Biochemist: A loop methionine stands out at this site, right beside the lysine that carries biotin in this protein family. The target is the methylmalonyl-CoA decarboxylase gamma chain from Bacillota.

Its sequence is: MKNYHITVNGKTYDVTVEEVSASDFQAQPAAEPATSGATAAPASAGTPVNAPMPGTIIAVNVTAGEAVKSGQVLCILEAMKMENEIVAPEDGTVSEVLVTKGAQVEAGAVLVTL

The starting design, an 85-residue minibinder, is: SFSHEEKEELELEAIKFYKKLMKALRKGDKKKYKKTIKEMNKFVDKNFPEEQRKLLKKEIKEALEKMSVAAVQPLMTLMFKFIPS

Co-folded model of the target and the binder:
Amino acid sequence: MKNYHITVNGKTYDVTVEEVSASDFQAQPAAEPATSGATAAPASAGTPVNAPMPGTIIAVNVTAGEAVKSGQVLCILEAMKMENEIVAPEDGTVSEVLVTKGAQVEAGAVLVTL
Amino acid sequence: SFSHEEKEELELEAIKFYKKLMKALRKGDKKKYKKTIKEMNKFVDKNFPEEQRKLLKKEIKEALEKMSVAAVQPLMTLMFKFIPS
């Protein structure tokens, strides 16, 4: 077992790595970066709610921990000078809100997780 | 290879389809939903090359079968990714 100091975006992490042969590399990825740095409880990471179109977030109507129902407005996205309501695709509890008012998003950007 | 005006026209039509689908889902209007999906299918045939059409039609089929917000959102995401920015 070997310990490494890994620097990512100016931050250093101490990691423990098990060496494996190249033929066994298809086992679980040994890398800690299964998460992109922010750690949330993985038990129900929830369903990502993606931007259906590129635009600007002009309102965010929910907060983390809030219970929502299918069809409930989560945020307002302005596209082509038109306001578009982004609604929950299913019932759930907001896990994370990844955008703020004024954010510019592309189609497919994750706005909220349920 | 879309001009600025062509891009804006495609985006406007795509937003109109999204609003029509979401309104039909909100009202439970299955006939309007299905009609709008069929109109989107023709729009896709007219405006997108064959490789993109195949991917969009897979999502259109899912949206027609499921009649849900969960099926509409990925369809719209894919459509807007194919309209060049």
């Amino acid at each position: 077992m070997k310990n490494y100091h890994i620097t990512v975006n100016g931050k250093t992490y101490d990691v423990t790595v098990e060496e494996v042969s190249a033929s066994d590399f298809q086992a679980q990825p040994a890398a800690e970066p299964a998460t992109s740095g922010a750690t949330a409880a993985p038990a129900s990471a929830g369903t990502p709610v993606n931007a259906p179109m590129p635009g600007t977030i002009i309102a965010v109507n929910v907060t983390a921990g809030e219970a929502v129902k299918s069809g409930q407005v989560l945020c307002i996205l302005e596209a082509m000078k038109m306001e578009n309501e982004i609604v929950a695709p299913e019932d759930g509890t907001v896990s994370e809100v990844l955008v703020t008012k004024g954010a510019q998003v592309e189609a497919g950007a994750v706005l909220v997780t349920l | 290879s879309f001009s600025h005006e062509e891009k804006e026209e495609l985006e406007l039509e795509a937003i109109k389809f999204y609003k029509k689908l979401m309104k039909a889902l909100r009202k439970g209007d299955k006939k309007k939903y299905k009609k709008t999906i069929k109109e989107m299918n023709k729009f896709v045939d007219k405006n997108f090359p064959e490789e993109q059409r195949k991917l969009l039609k897979k999502e259109i089929k899912e949206a027609l079968e499921k009649m849900s917000v969960a099926a509409v959102q990925p369809l719209m995401t894919l459509m807007f990714k194919f309209i060049p920015s």

How do they meet?

Structural biologist: Binder helix 1 lies against that methionine, target M80, while helix 4 reaches target P52, V87 and A107. All structures and outcomes here come from computation, not experiment.

Biochemist: Each round builds on the best design so far, the working design. What happens with the binder substitutions Y18L and T77L?

Structural biologist: Y18 rests on target P52 and M53 and hydrogen-bonds to the E85 backbone; T77 bonds to the target's A51 backbone and touches A107. The pair is predicted to be very damaging, leaving no reliable placement. Losing the aromatic ring may matter, but neither change is isolated.

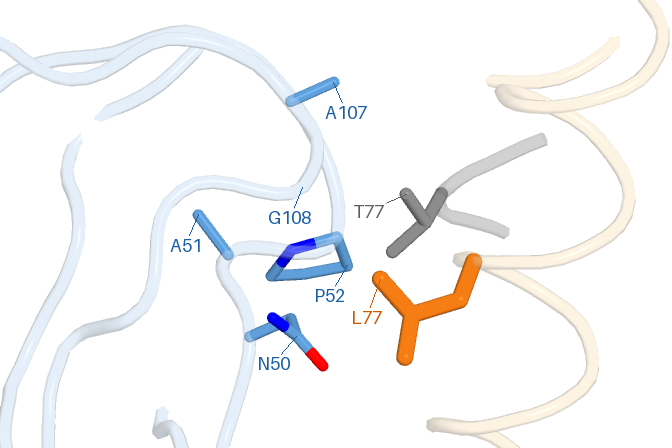
T77L near target A51, P52 and A107, with the old side chain gray, the new one orange and target residues blue. In every panel, a dashed line is a polar contact in that particular model; a bond that most other predictions lack is treated as absent in the text.

Biochemist: What about I15E with K19E?

Structural biologist: I15 sits among target M53, A79, M80 and M82, while K19 meets target M82 and bonds to the E83 backbone. Predicted binding is greatly reduced, and no dependable complex emerges. Glutamate probably suits neither the greasy methionine cluster nor the neighbourhood of acidic target E83.

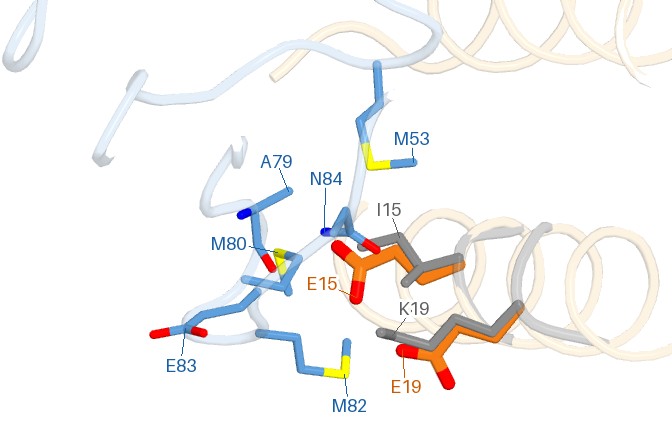
I15E and K19E overlaid on the earlier pose, beside target M53, M80, M82 and E83.

Biochemist: And E8I, Q73L and K81V together?

Structural biologist: Binder E8 touches target M80, Q73 bonds to the target's V87 backbone, and binder K81 leans on target A107. This variant is predicted to bind far more weakly, with its position uncertain. Leucine cannot make glutamine's side-chain hydrogen bond, though that need not be the cause.

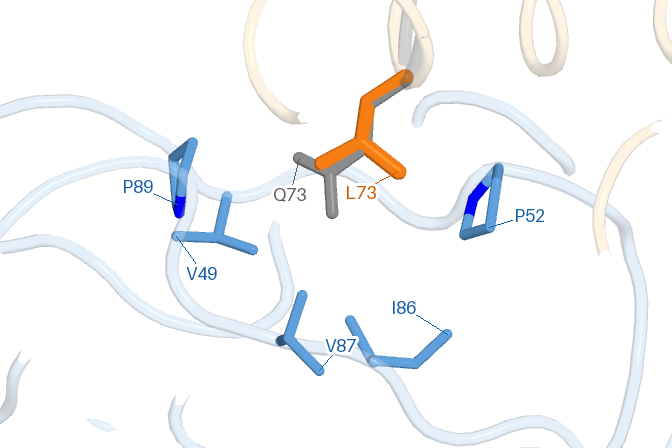
Q73L overlaid on the earlier pose, near target P52, I86 and V87.

Biochemist: How do E11D and K19F fare?

Structural biologist: E11 contacts target M80, and K19 engages target M82 and the E83 backbone. Predicted binding is sharply reduced. There is no trustworthy arrangement to inspect, but aspartate shortens the reach, and phenylalanine's ring offers the target backbone no hydrogen bond.

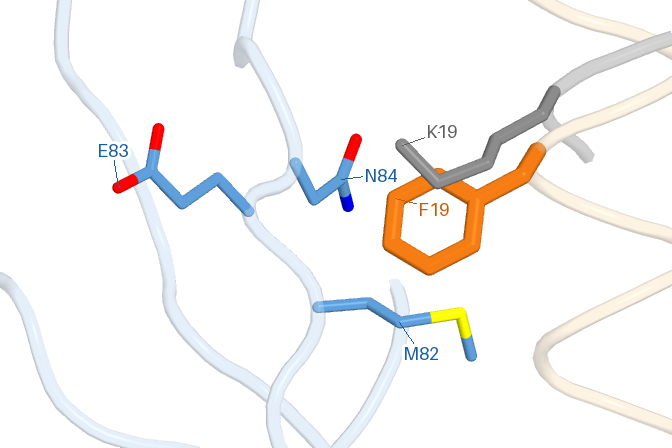
K19F beside target M82, E83 and N84.

Biochemist: What comes of I15M and F80I?

Structural biologist: I15 occupies the target's methionine cluster, and binder F80 covers target M53 and P54. These substitutions are predicted to be highly damaging, and the binder finds no settled position. Both remain hydrophobic, which suggests that shape matters here as well as greasiness.

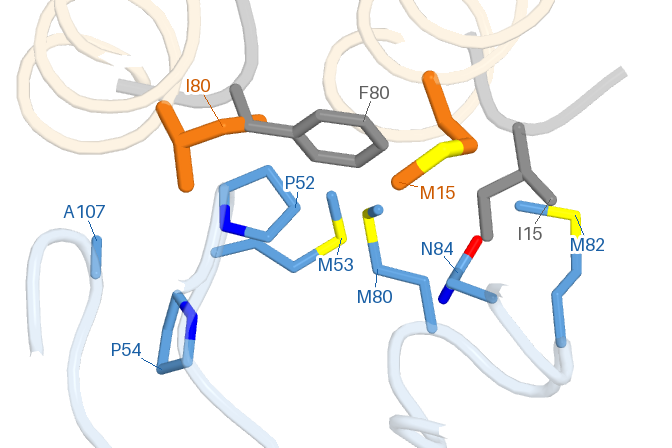
I15M and F80I around target M53, P54, M80 and M82.

Biochemist: Suppose the round is Y18F with Q73R?

Structural biologist: Y18 and Q73 bond to the target backbone at E85 and V87, respectively. Predicted binding is much reduced, without a convincing bound structure. Phenylalanine keeps the ring but drops the hydroxyl, and arginine adds length and charge; either could be responsible.

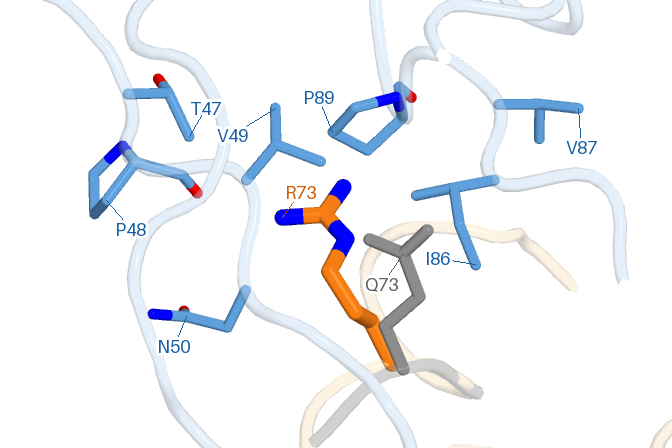
Q73R overlaid on the earlier pose, near target N50, I86 and V87.

Biochemist: What about K19Q, A70R and Q73T?

Structural biologist: K19 meets target M82 and E83, A70 only grazes target P89, and Q73 bonds to target V87. The combination is predicted to bind far more tightly and becomes the working design. Q19 keeps the bond to the target's E83 backbone and adds one to N84. R70 forms a salt bridge with target E90, while T73 trades the backbone bond for contact with target N50 and P52. Better polar pairing on both helices plausibly helps, though the credit is shared.

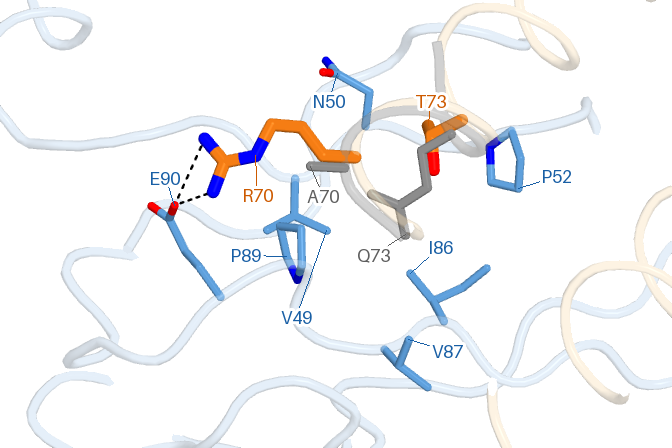
Q73T and A70R with target N50, P52, V87 and E90.

Biochemist: From there, what do Y18G, V69L and T73Y do?

Structural biologist: Y18 now lies against target P52, M53 and N84, V69 against target V87 and P89, and T73 against target N50 and P52. Predicted binding is greatly reduced, and the binder shifts. G18 scarcely reaches target M53, L69 keeps only target V87, and Y73 touches target P52 and bonds to the V87 backbone. Other contacts come and go, including a new salt bridge from binder R26 to target E85. Removing one ring and inserting another probably disrupts the fit, and glycine may loosen the helix.

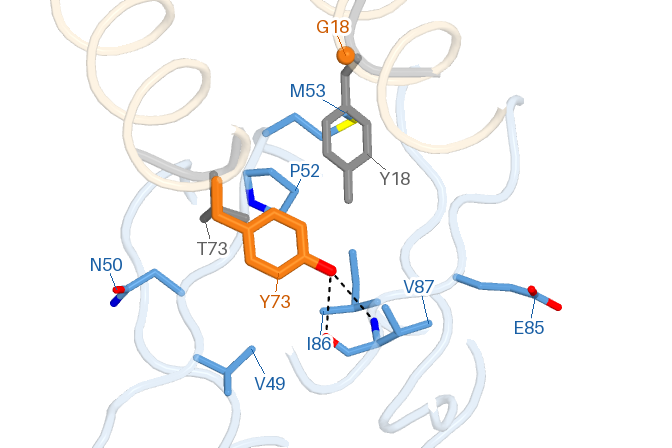
T73Y and Y18G near target P52, M53 and V87, with the old binder overlaid on the new pose.

Biochemist: And E8F with I15L?

Structural biologist: E8 touches target M80, and I15 reaches target A79 among the methionines. The pair is predicted to bind more weakly. F8 retains target M80 and L15 the methionines, but the target A79 contact disappears, and binder L12 loses target M82. Isoleucine's branching may fit this spot better.

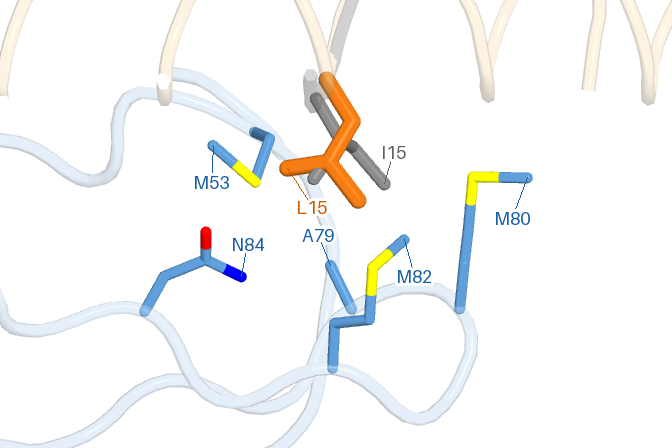
I15L among target M53, A79, M80 and M82.

Biochemist: What follows from I15M, Q19L and T77F?

Structural biologist: I15 nestles in the methionine cluster, Q19 bonds to target E83 and N84, and T77 meets target A51, P52 and A107. The set is predicted to be severely damaging, with no credible docking. Leucine gives up glutamine's polar group, and the other replacements may fit poorly.

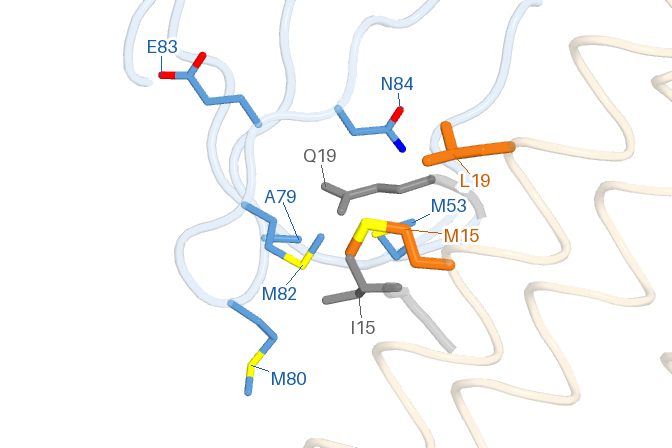
I15M and Q19L beside target M53, M82, E83 and N84.

Biochemist: How about R70Y and M76R?

Structural biologist: R70 pairs with target E90, and M76 rests on target P52. Predicted binding is strongly reduced, and the geometry becomes uncertain. Likely costs are the lost charge pair and a new charge against a nonpolar proline ring.

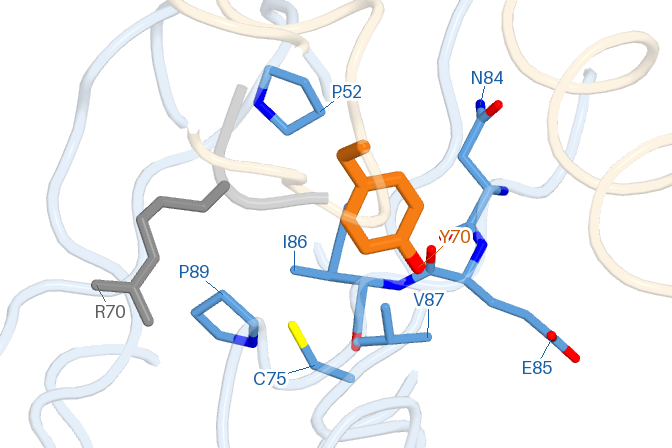
R70Y overlaid on the earlier pose, with target E85, V87 and P89.

Biochemist: What happens with Q19D and R70K?

Structural biologist: Q19 bonds to target E83 and N84, and R70 bridges to target E90. This variant is predicted to bind much more weakly. K70 preserves the bridge and touches target P89, but D19 makes no lasting contact, and binder L12 loses target M82. Binder R26 gains a bridge to target E85. The short, acidic aspartate seems the likelier culprit.

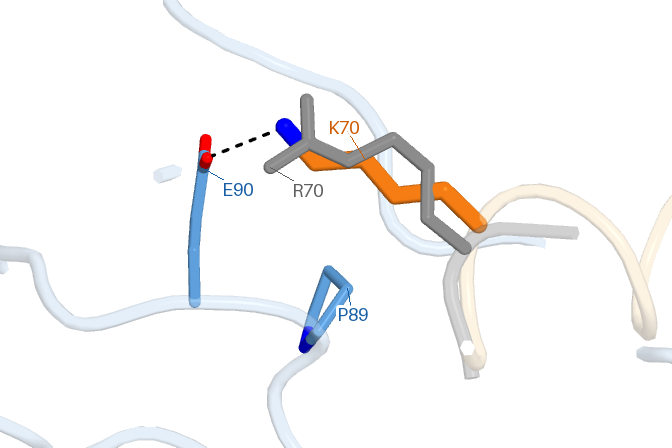
R70K beside target P89 and E90.

Biochemist: And M22L with V69D?

Structural biologist: M22 just brushes target V87, whereas V69 sits against target V87 and P89. Predicted binding is heavily reduced. L22 skims target E85 and D69 disengages, although binder R26 again pairs with target E85. A carboxylate is probably a poor match for that nonpolar valine and proline patch.

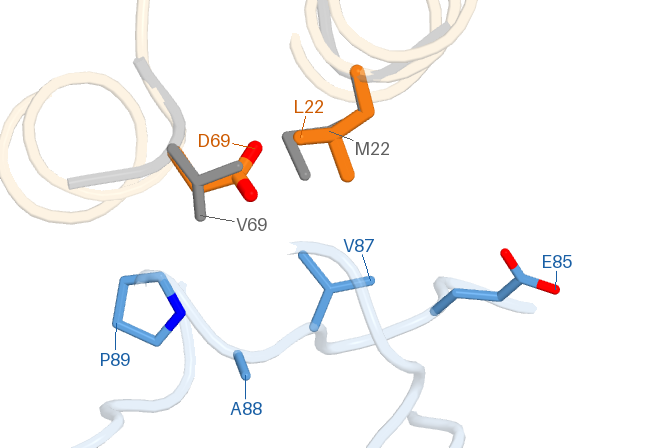
V69D and M22L near target E85, V87 and P89.

Biochemist: How do I15F, V69I and F80L turn out?

Structural biologist: I15 contacts the methionine cluster, V69 target V87 and P89, and binder F80 target M53 and P54. Together the substitutions are predicted to be very damaging, leaving the binding mode unresolved. Hydrophobic side chains again appear not to be interchangeable.

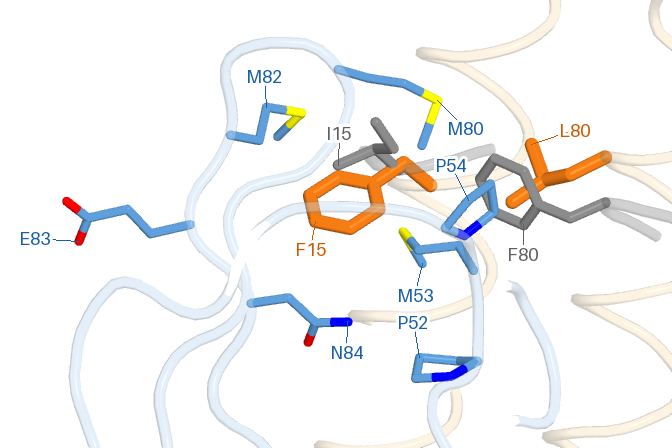
I15F and F80L around target M53, P54, M80 and M82.

Biochemist: What of L12F, Q19S and F80Y?

Structural biologist: L12 touches target M80 and M82, Q19 bonds to target E83 and N84, and binder F80 covers target M53 and P54. Predicted binding is greatly reduced, with no reliable complex. Serine may be too short for glutamine's bonds, and tyrosine may bring a hydroxyl into a nonpolar contact.

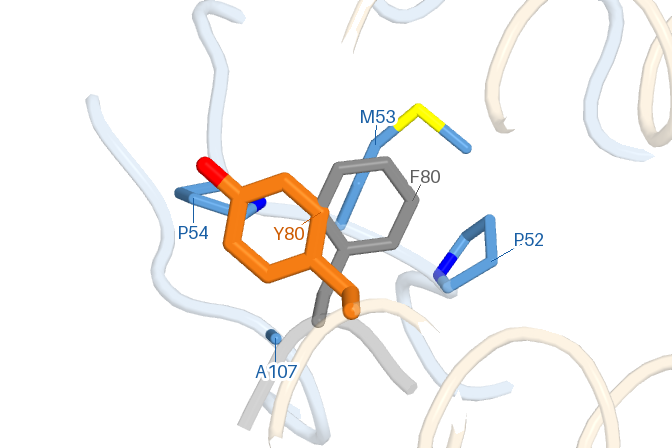
F80Y beside target P52, M53, P54 and A107.

Biochemist: And L12Y with T77I?

Structural biologist: L12 lies on target M80 and M82; T77 bonds to the target backbone at A51 and P52 and touches A107. The pair is predicted to be advantageous and is carried into the working design. Y12 keeps both methionines, while I77 exchanges those hydrogen bonds for packing against target P52, A107 and G108. Broader nonpolar contact may outweigh the lost bonds, but either substitution could supply the gain.

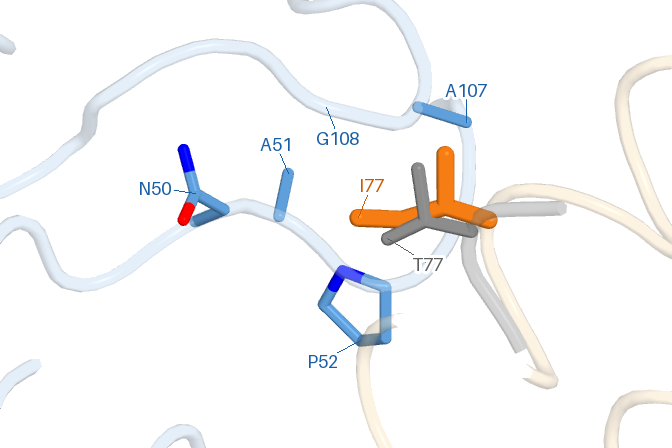
T77I near target A51, P52, A107 and G108.

Biochemist: What do K16D, M22L and R26S do?

Structural biologist: K16 grazes target M82, M22 grazes target V87, and R26 has no persistent partner. Predicted binding is reduced. L22 remains marginal, D16 and S26 hold no stable contact, and target M80 loses binder Y12 while gaining binder E11. The direct contacts explain little; losing positive charge near an acidic target strand might contribute.

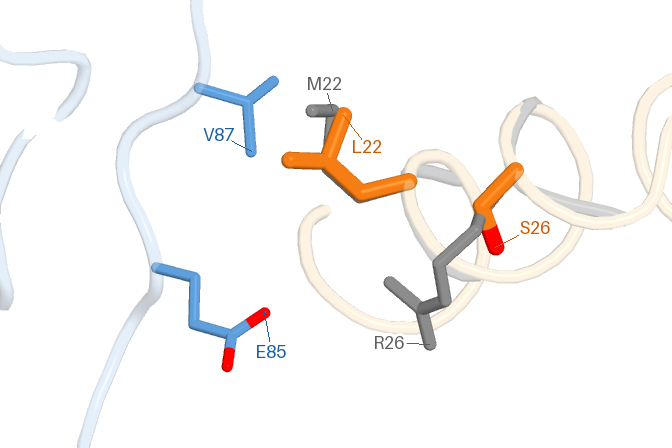
M22L and R26S near target E85 and V87.

Biochemist: How about I15N with K58M?

Structural biologist: I15 sits among the target's methionines and A79, while K58, on binder helix 3, makes no consistent contact. The variant is predicted to bind more weakly. N15 still touches the methionines and bonds to the target's A79 backbone, and M58 stays uninvolved. Binder E11 replaces Y12 against target M80, and binder K16 gains target M82. The new hydrogen bond probably cannot repay placing an amide in greasy surroundings.

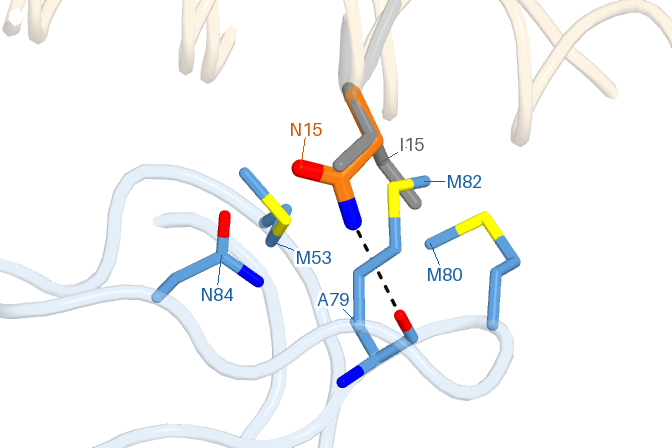
I15N among target M53, A79, M80 and M82.

Biochemist: Which design comes out best overall?

Structural biologist: The one carrying L12Y, K19Q, A70R, Q73T and T77I. It is predicted to bind far more tightly than the start, with a confidently modelled interface.

Its sequence is: SFSHEEKEELEYEAIKFYQKLMKALRKGDKKKYKKTIKEMNKFVDKNFPEEQRKLLKKEIKEALEKMSVRAVTPLMILMFKFIPS

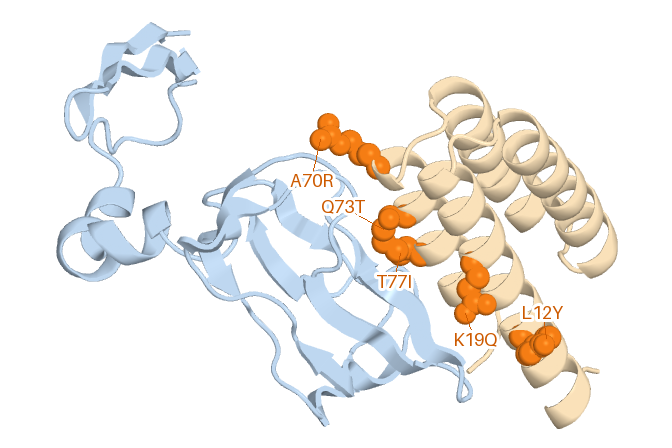
The final complex, with the target pale blue, the binder pale orange and side chains that differ from the start as orange spheres.

Biochemist: So what does this target want from a binder?

Structural biologist: The predictions favor a closely fitted nonpolar centre with polar partners at its edges, although grouped substitutions leave individual preferences tentative. On binder helix 1, that means isoleucine at 15 in the methionine cluster, flanked by E8 and Y12, tyrosine at 18 over target P52 and M53, and glutamine at 19 to reach target E83 and N84.

On helix 4, they favor valine at 69 against target V87 and P89, a positive arginine at 70 opposite target E90, and compact threonine at 73. Hydrophobic binder M76, I77 and F80 cover the target loop from P52 to P54. The predictions argue against acidic residues at binder positions 15, 19 and 69, charge at 76, bulk at 73, removing the rings at 18 and 80, and assuming that one hydrophobic shape can stand in for another.